Substitutions in a minibinder against a DUF4369 domain-containing protein

The target was a DUF4369 domain-containing protein from Sphingobacteriaceae.

Target sequence: MKKNHLILICLCFLCVFNAKAQDNYQAGFAILNDGTRISGLISVYDTDPWFNQRFIYLKDSAAVAADPTKNVNAKKYTADELKYYKIGERTFTKIHYVDAENLQLKSLGSNDHLLEVLALGRINTYRFYPYPQDAFASLVSEEDVRQQIKRDHDNKLKSWKMLAQKGDDAKYRNVFDYDLQKYFEDTPEVLEKYQKGGYGNESISAKKGLAARMMSMAKKATYMPIQWESIVAAIKDYNQKNSAAK

Starting binder: SFDLDEETYRRLQRRFLEAYRRASGPERRQVRRDYNVVFRILLFGDIAARYFAKRGYGPVLPLVAALM

Modelled complex:
């Protein structure tokens, strides 16, 4: 009781003295469709990454430098206006993708998304967060702001798709639902390393019995989103070994 | 035009949570639907706003405009 009361008093005190000290802007730049570069502070929606897939707000560098409060009006730029934008080392590029699992949003204007680039080469890969059909449910289920932020972050890590496209194939595949061995078949060194777990992924054994193979396949289907960094490492090694092919 | 900074977005969420807390059963479902319409308008802009206005969400749009 007294511990929780003290914490609440401290949080209220911080809110009073530090309101607006925390913002959702980070340094970066955007490239418009005509190639124009605009540098400044770009909006980052950590708990709602689907907003960054549709638009950014940008506080121009010159305006920020001229206002010591940095409380300048931001200009909105949409996926229709941008080629890409960059925040730190993260690049978000315009990708046309029709999400078959969310066709009701197709009619609302655009299947162009500003997606985070995970790897580029003969296999291109991007992070896609499906747009929520019911954004209110996560808002009302929380009893503590701290727990709500953590849960939303964890859900976004589990609910996203790793979209991949190889070579001239126009089709995007969700890597979490796809047998990656098919992508690596033309590059035996990568395929064998992947099968042995050489990228930090779970190894694949061809000599296990039927029950063990079924359990491994079920675990793989659940486990693939958790392995996403190892999957990106495998794709990057594939791209390095196939840099002459595009 | 509406700037969706963090404070404005959280203020919008708080207003809908307050409306939800005050509402009873059928009204709570309406608050939830209204929030999800507003959320789509935030994502997709004026085209979504016109789409939902034609489908009977006219009363929600003045509230969104006041926040935008």
């Amino acid at each position: 009781m007294k511990k929780n009361h003290l914490i609440l008093i401290c949080l209220c005190f911080l809110c009073v003295f530090n309101a607006k000290a925390q913002d959702n802007y980070q340094a970066g730049f955007a490239i418009l469709n005509d190639g124009t570069r605009i540098s400044g502070l770009i909006s980052v929606y950590d708990t709602d990454p689907w907003f960054n897939q549709r638009f950014i707000y940008l506080k121009d560098s010159a305006a920020v430098a001229a206002d010591p409060t940095k409380n300048v009006n931001a200009k909105k730029y949409t996926a229709d206006e941008l080629k890409y934008y960059k925040i730190g080392e993260r690049t978000f590029t315009k990708i046309h993708y029709v999400d078959a699992e969310n066709l009701q949003l197709k009619s609302l204007g655009s299947n162009d998304h500003l997606l985070e680039v995970l790897a580029l080469g003969r296999i291109n890969t991007y992070r896609f967060y499906p747009y929520p059909q019911d954004a209110f449910a996560s808002l009302v289920s929380e009893e503590d702001v701290r727990q709500q932020i953590k849960r939303d972050h964890d859900n976004k890590l589990k609910s996203w798709k790793m979209l991949a496209q190889k070579g001239d194939d126009a089709k995007y595949r969700n890597v979490f639902d796809y047998d990656l061995q098919k992508y690596f078949e033309d590059t035996p060194e990568v395929l064998e390393k992947y099968q042995k777990g050489g990228y930090g992924n779970e190894s694949i054994s061809a000599k296990k019995g039927l029950a063990a193979r079924m359990m491994s396949m079920a675990k793989k289907a659940t486990y693939m989103p958790i392995q996403w960094e190892s999957i990106v490492a495998a794709i990057k090694d594939y791209n390095q070994k196939n840099s002459a092919a595009k | 035009s509406f700037d969706l900074d963090e404070e404005t977005y959280r203020r919008l969420q708080r207003r809908f949570l307050e409306a939800y807390r005050r509402a009873s059963g059928p009204e709570r479902r309406q608050v939830r639907r209204d929030y999800n319409v507003v959320f789509r308008i935030l994502l997709f802009g004026d085209i979504a706003a016109r789409y939902f206005a034609k489908r009977g969400y006219g009363p929600v749009l003045p509230l969104v405009a006041a926040l935008m």

All structures and binding outcomes were predicted from models of the interface, and none was measured.

1. The first mutant combined R10E and L17E. In the binder's first helix, Arg10 had hydrogen-bonded to target Thr47 and formed a salt bridge with Asp48, while Leu17 lay against target Leu139. Predicted binding was greatly reduced, and the starting binder remained the working design. No reliable pose emerged, possibly because one glutamate faced an acidic partner and the other a nonpolar one.

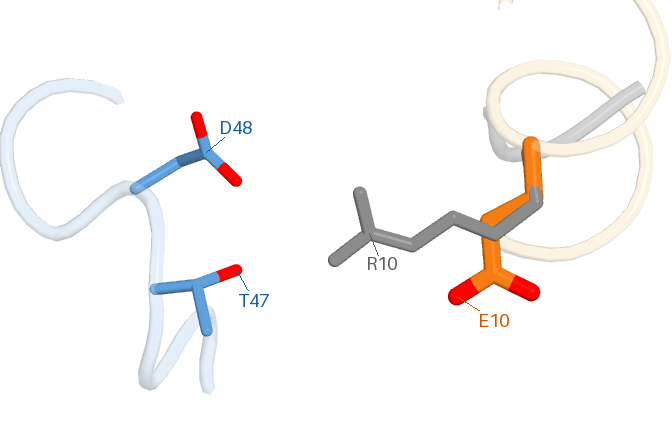
R10E overlaid on the earlier pose, with the old side chain gray, the new one orange and target Thr47 and Asp48 blue. Dashes in these pictures mark polar contacts in a single prediction; some don't hold up in repeat predictions, and the text doesn't count them.

2. E6A and F16K replaced Glu6, which rested on target Asn24, and Phe16, which grazed target Phe136. This mutant ranked far lower. It could not be placed with confidence, and the small original contacts did not explain so large a loss.

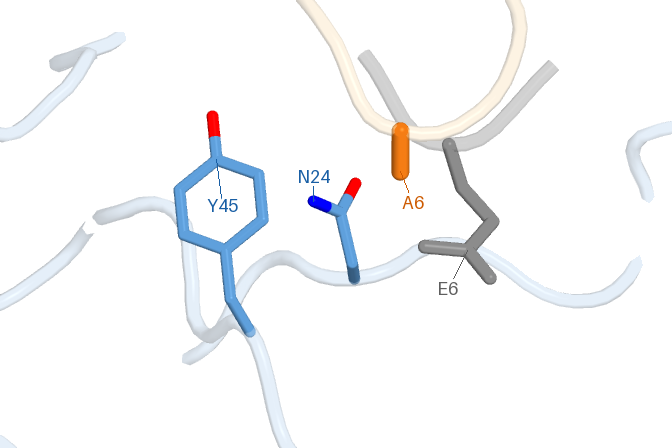
E6A overlaid on the earlier pose, beside target Asn24 and Tyr45.

3. E6R, Y20L and V31L altered the contact with target Asn24 and two neighbors of target Phe136: binder Tyr20 and, more marginally, Val31. The set was predicted to be very harmful. The pose was uncertain, and loss of the aromatic contact from Tyr20 may have contributed.

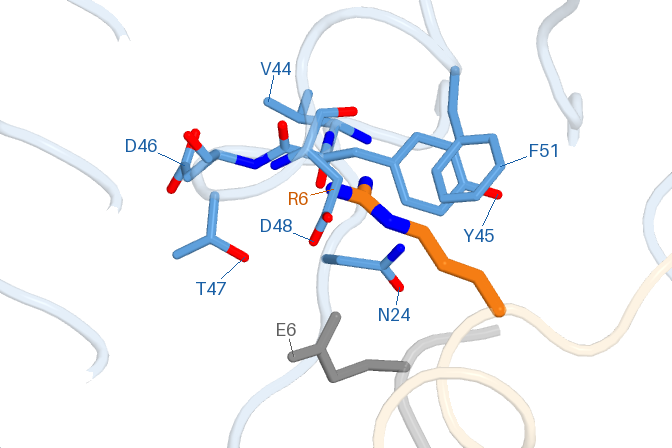
E6R overlaid on the earlier pose, near target Asn24, Tyr45 and Asp48.

4. R40F and I47R changed two residues touching target Leu108, of which Arg40 also hydrogen-bonded to the backbone of target Gln133. Predicted binding was essentially unchanged, and neither was kept. Phe40 met target Leu105, Leu108, Pro132 and Gln133, while Arg47 met target Leu108 and Gly109. Broader packing may have offset the lost hydrogen bond.

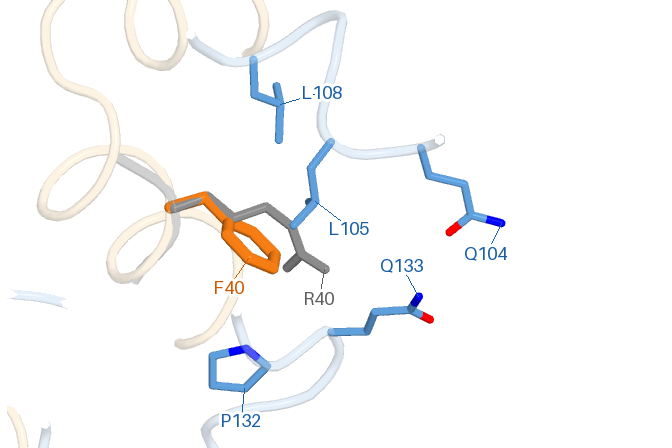
R40F among target Leu105, Leu108, Pro132 and Gln133.

5. L17K, V31F and F44M came next. Leu17 had touched target Leu139, Val31 had brushed target Phe136, and Phe44 had sat among target Arg54, Leu105, Leu108 and Tyr131. The mutant ranked far below the working design. No dependable pose was found, perhaps because nonpolar contacts suffered from the added charge or the loss of the Phe44 ring.

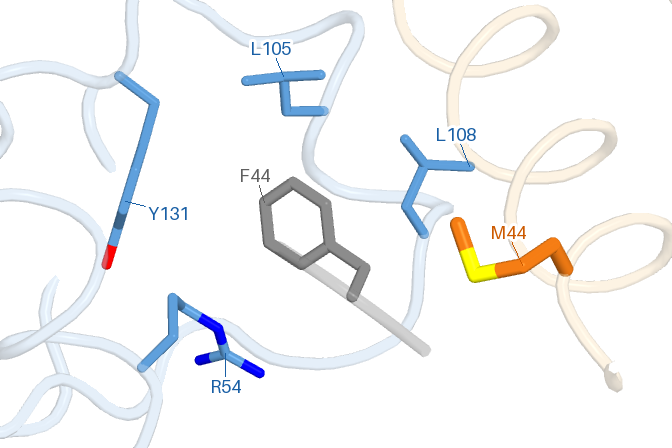
F44M overlaid on the earlier pose, with target Arg54, Leu105, Leu108 and Tyr131.

6. L42Y was paired with I47R. Leu42, in the second helix, had only skimmed target Phe51, Phe55 and Lys76, while Ile47, in the third, touched target Leu108. Predicted binding improved, and both substitutions entered the working design. Tyr42 lay against target Phe51 and Phe55 and hydrogen-bonded to Tyr57. Arg47 bonded to the backbone of target Gly109 and touched Ser110, and contacts near the binder's N-terminus rearranged. A ring bearing a hydroxyl plausibly suited this aromatic patch, although neither substitution was tested alone.

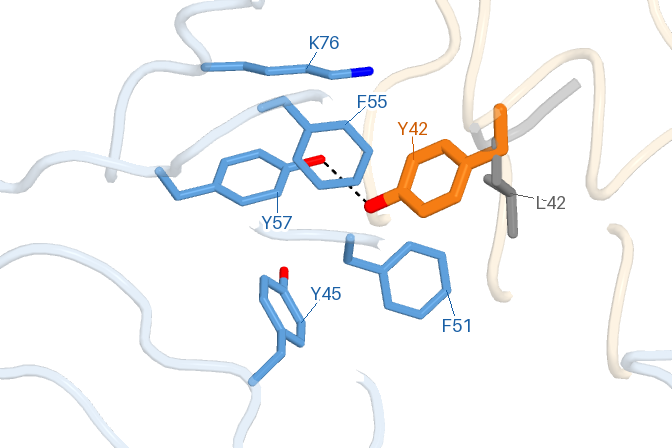
L42Y beside target Phe51, Phe55, Tyr57 and Lys76.

7. D3N, E7R and M68Q were introduced together. Asp3, in the N-terminal loop, had formed a salt bridge with target Lys76, whereas Glu7 and Met68 had no lasting target partners. The mutant ranked higher and became the working design. Asn3 held target Lys76 through a hydrogen bond, and the other two positions still lacked stable contacts. These contacts did not explain the gain.

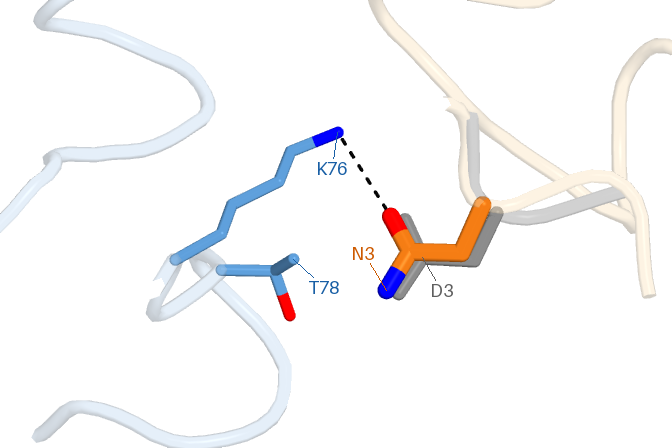
D3N near target Lys76 and Thr78.

8. E6K and F16M replaced Glu6, now touching target Tyr57 and close to the like charge of Asp23, and Phe16, at the edge of target Phe136. The pair was predicted to be harmful and was dropped. Lys6 kept the backbone hydrogen bond to target Tyr57 and gained a salt bridge with Asp23, while Met16 made no persistent contact. Removing Phe16 may have outweighed the better charge pairing, consistent with mutant 2, though both mutants also lost Glu6.

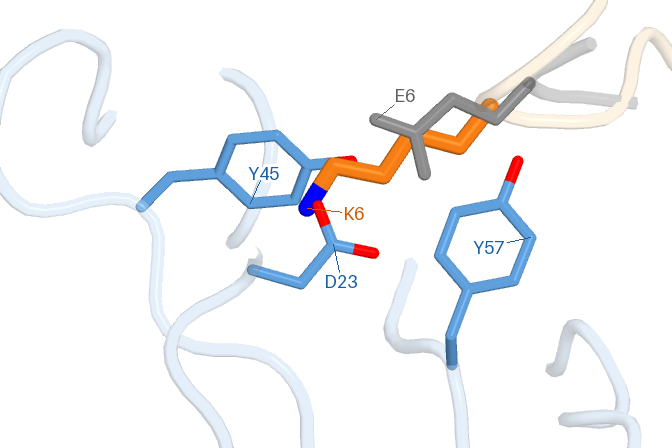
E6K with target Asp23, Tyr45 and Tyr57.

9. L43F and F52Y enlarged Leu43, which nestled against target Phe51, Arg54 and Tyr131, and Phe52, which just reached target Gln104. Predicted binding was sharply reduced. Phe43 added target Trp50 and Phe55, and Tyr52 met target Leu108, but the binder shifted and its Asn3 and Arg40 lost hydrogen bonds. The ring at position 43 may have been too bulky.

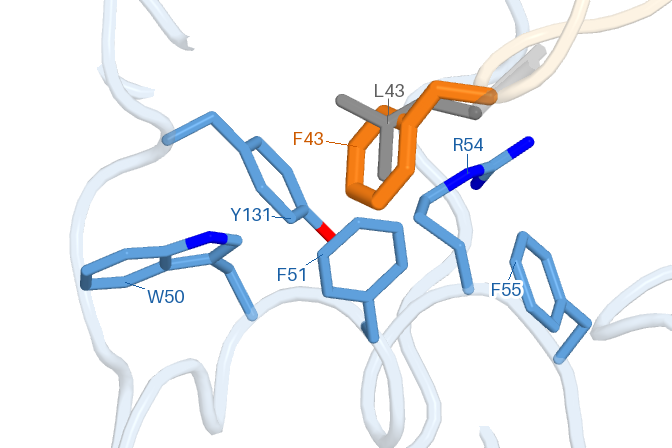
L43F among target Trp50, Phe51, Arg54, Phe55 and Tyr131.

10. F39I and R40E changed neighbors in the second helix. Phe39 had spanned target Trp50, Phe51, Pro132 and Ala135, and Arg40 had hydrogen-bonded to target Gln104 and Gln133. The result ranked much lower. In a displaced pose, Ile39 retained only target Ala135 and Glu40 made glancing contacts. Isoleucine probably lacked the ring's reach, and glutamate could not replace arginine as a hydrogen-bond donor.

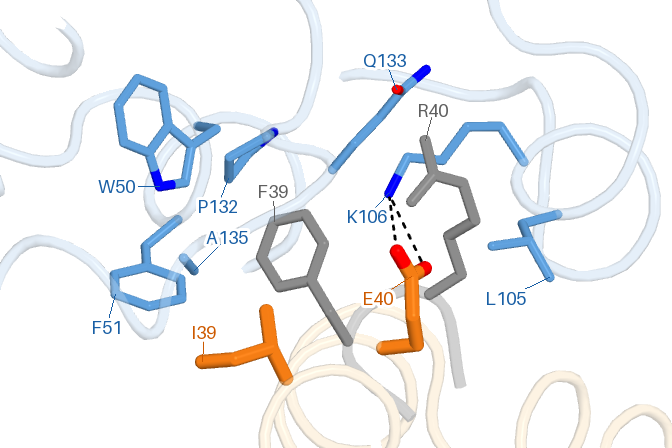
R40E and F39I near target Trp50, Phe51, Pro132, Gln133 and Ala135.

11. R40Q and L43D replaced the arginine bonded to target Gln104 and Gln133 and the leucine seated against target Phe51, Arg54 and Tyr131. Together they were predicted to be strongly harmful. No trustworthy pose resulted. Burying aspartate among aromatic rings was a likely cost despite the nearby target Arg54, and the shorter Gln40 may have added to it.

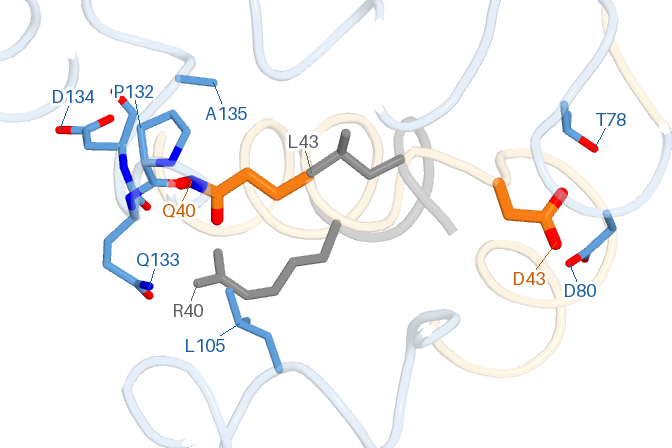
R40Q and L43D with target Leu105, Pro132, Gln133 and Asp134.

12. L4K and N36L affected Leu4, whose backbone bonded to target Lys76, and Asn36, which hydrogen-bonded to target Asp134 and the backbone of Ala135. This mutant ranked lower. The binder moved, Lys4 had no stable partner, and Leu36 only grazed target Gln133. Leucine's lack of a polar side chain offered one likely reason.

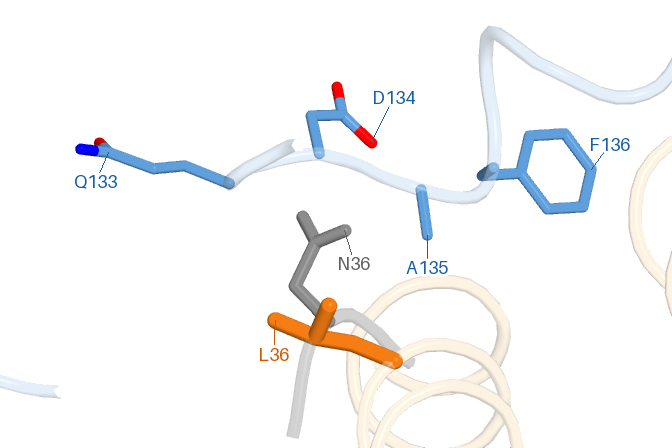
N36L beside target Gln133, Asp134, Ala135 and Phe136.

13. R10Y, F39L and L43F changed Arg10, by now without a regular target contact, and the two residues Phe39 and Leu43, which shared target Phe51. A large reduction in predicted binding followed. Tyr10 stayed unengaged, Leu39 scarcely reached target Pro132 and Ala135, and Phe43 added target Trp50 and Pro132. Binder Asn36 and Arg40 lost hydrogen bonds. A ring at position 43 apparently could not stand in for one at 39.

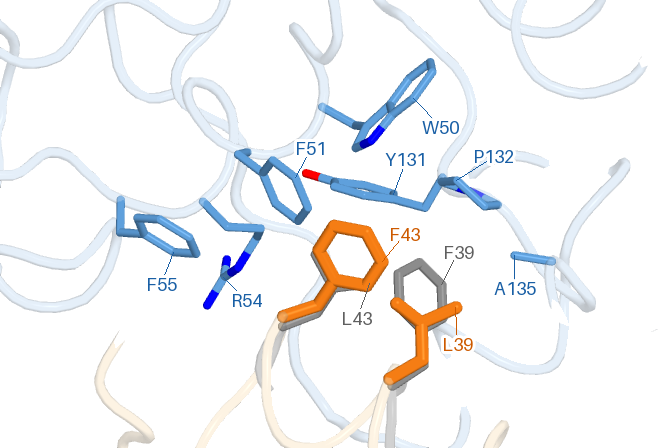
L43F and F39L among target Trp50, Phe51, Arg54, Tyr131 and Pro132.

14. Y9F, L17F and N36K altered a faint contact with target Phe51, the packing against target Leu139 and the hydrogen bonds to target Asp134 and Ala135, respectively. The combination ranked far lower. Phe9 had no consistent contact and Phe17 added target Phe136, but the pose changed and Lys36 merely brushed target Gln133, forming no salt bridge with Asp134. As in mutant 12, the site seemed to favor asparagine's short amide.

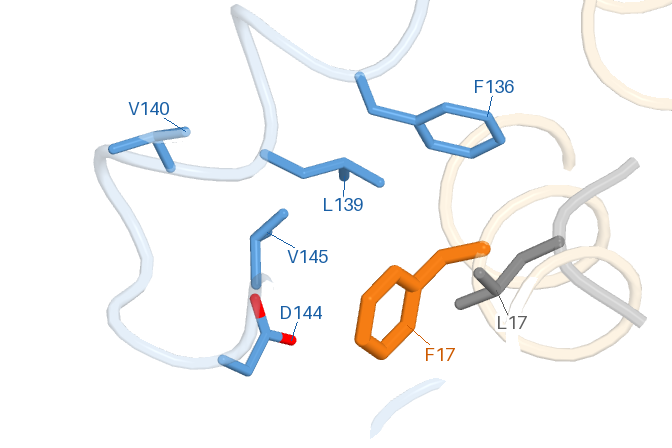
L17F near target Phe136, Leu139 and Val140.

15. Q13E and P62A replaced Gln13, which leaned on target Leu139, and Pro62, a fourth-helix residue with no sustained target contact. The pair was predicted to be helpful and was retained. Glu13 still touched target Leu139, Ala62 remained unengaged, and binder Arg47 traded a salt bridge with target Asp80 for contact with Leu108. The contacts gave no clear reason, although removing a proline may have steadied the helix.

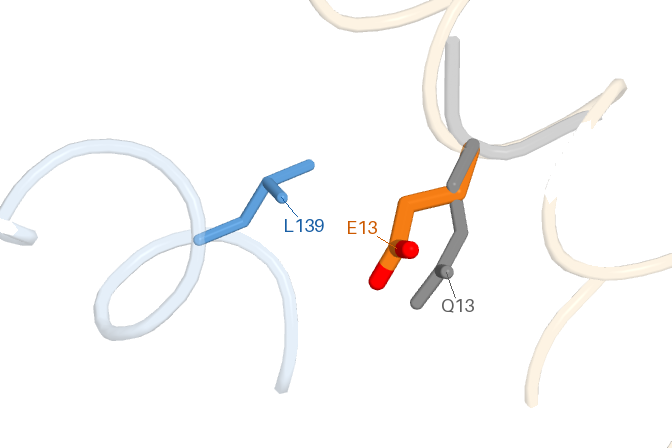
Q13E beside target Leu139, with the old binder overlaid on the new pose.

Mutant 15 was the best design overall. It carried D3N, E7R, Q13E, L42Y, I47R, P62A and M68Q, ranked far higher than the starting binder and had a confidently predicted interface.

Final binder: SFNLDERTYRRLERRFLEAYRRASGPERRQVRRDYNVVFRIYLFGDRAARYFAKRGYGPVLALVAALQ

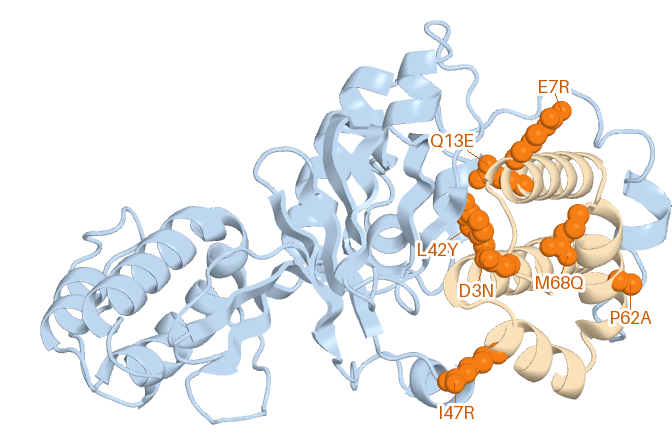
The final complex, with the target pale blue, the binder pale orange and side chains that differ from the start as orange spheres.

The predictions favored an interface centered on the binder's second helix, though each preference was inferred from combined substitutions. Aromatic Phe39 and Tyr42 and the smaller Leu43 covered the patch around target Phe51, while Phe44 reached target Leu105, Leu108 and Tyr131. Polar side chains held the adjoining stretch: Arg32 and the short amide of Asn36 engaged target Asp134, and Arg40 bonded to target Gln104 and the backbone of Pro132 and Gln133, although phenylalanine at 40 was tolerated in one pairing. At the edges, binder Leu17 and Tyr20 supplied nonpolar surface for target Leu139 and Phe136, Asn3 bonded to target Lys76, and Arg47 and Tyr51 met target Leu108.

The predictions disfavored mutants with a charge at binder position 17 or 43, a ring at 43, a smaller aliphatic residue at 39, or a replacement for Asn36, Glu6 or Phe16. Extra contacts did not improve predicted binding when they came with a shifted pose and lost hydrogen bonds.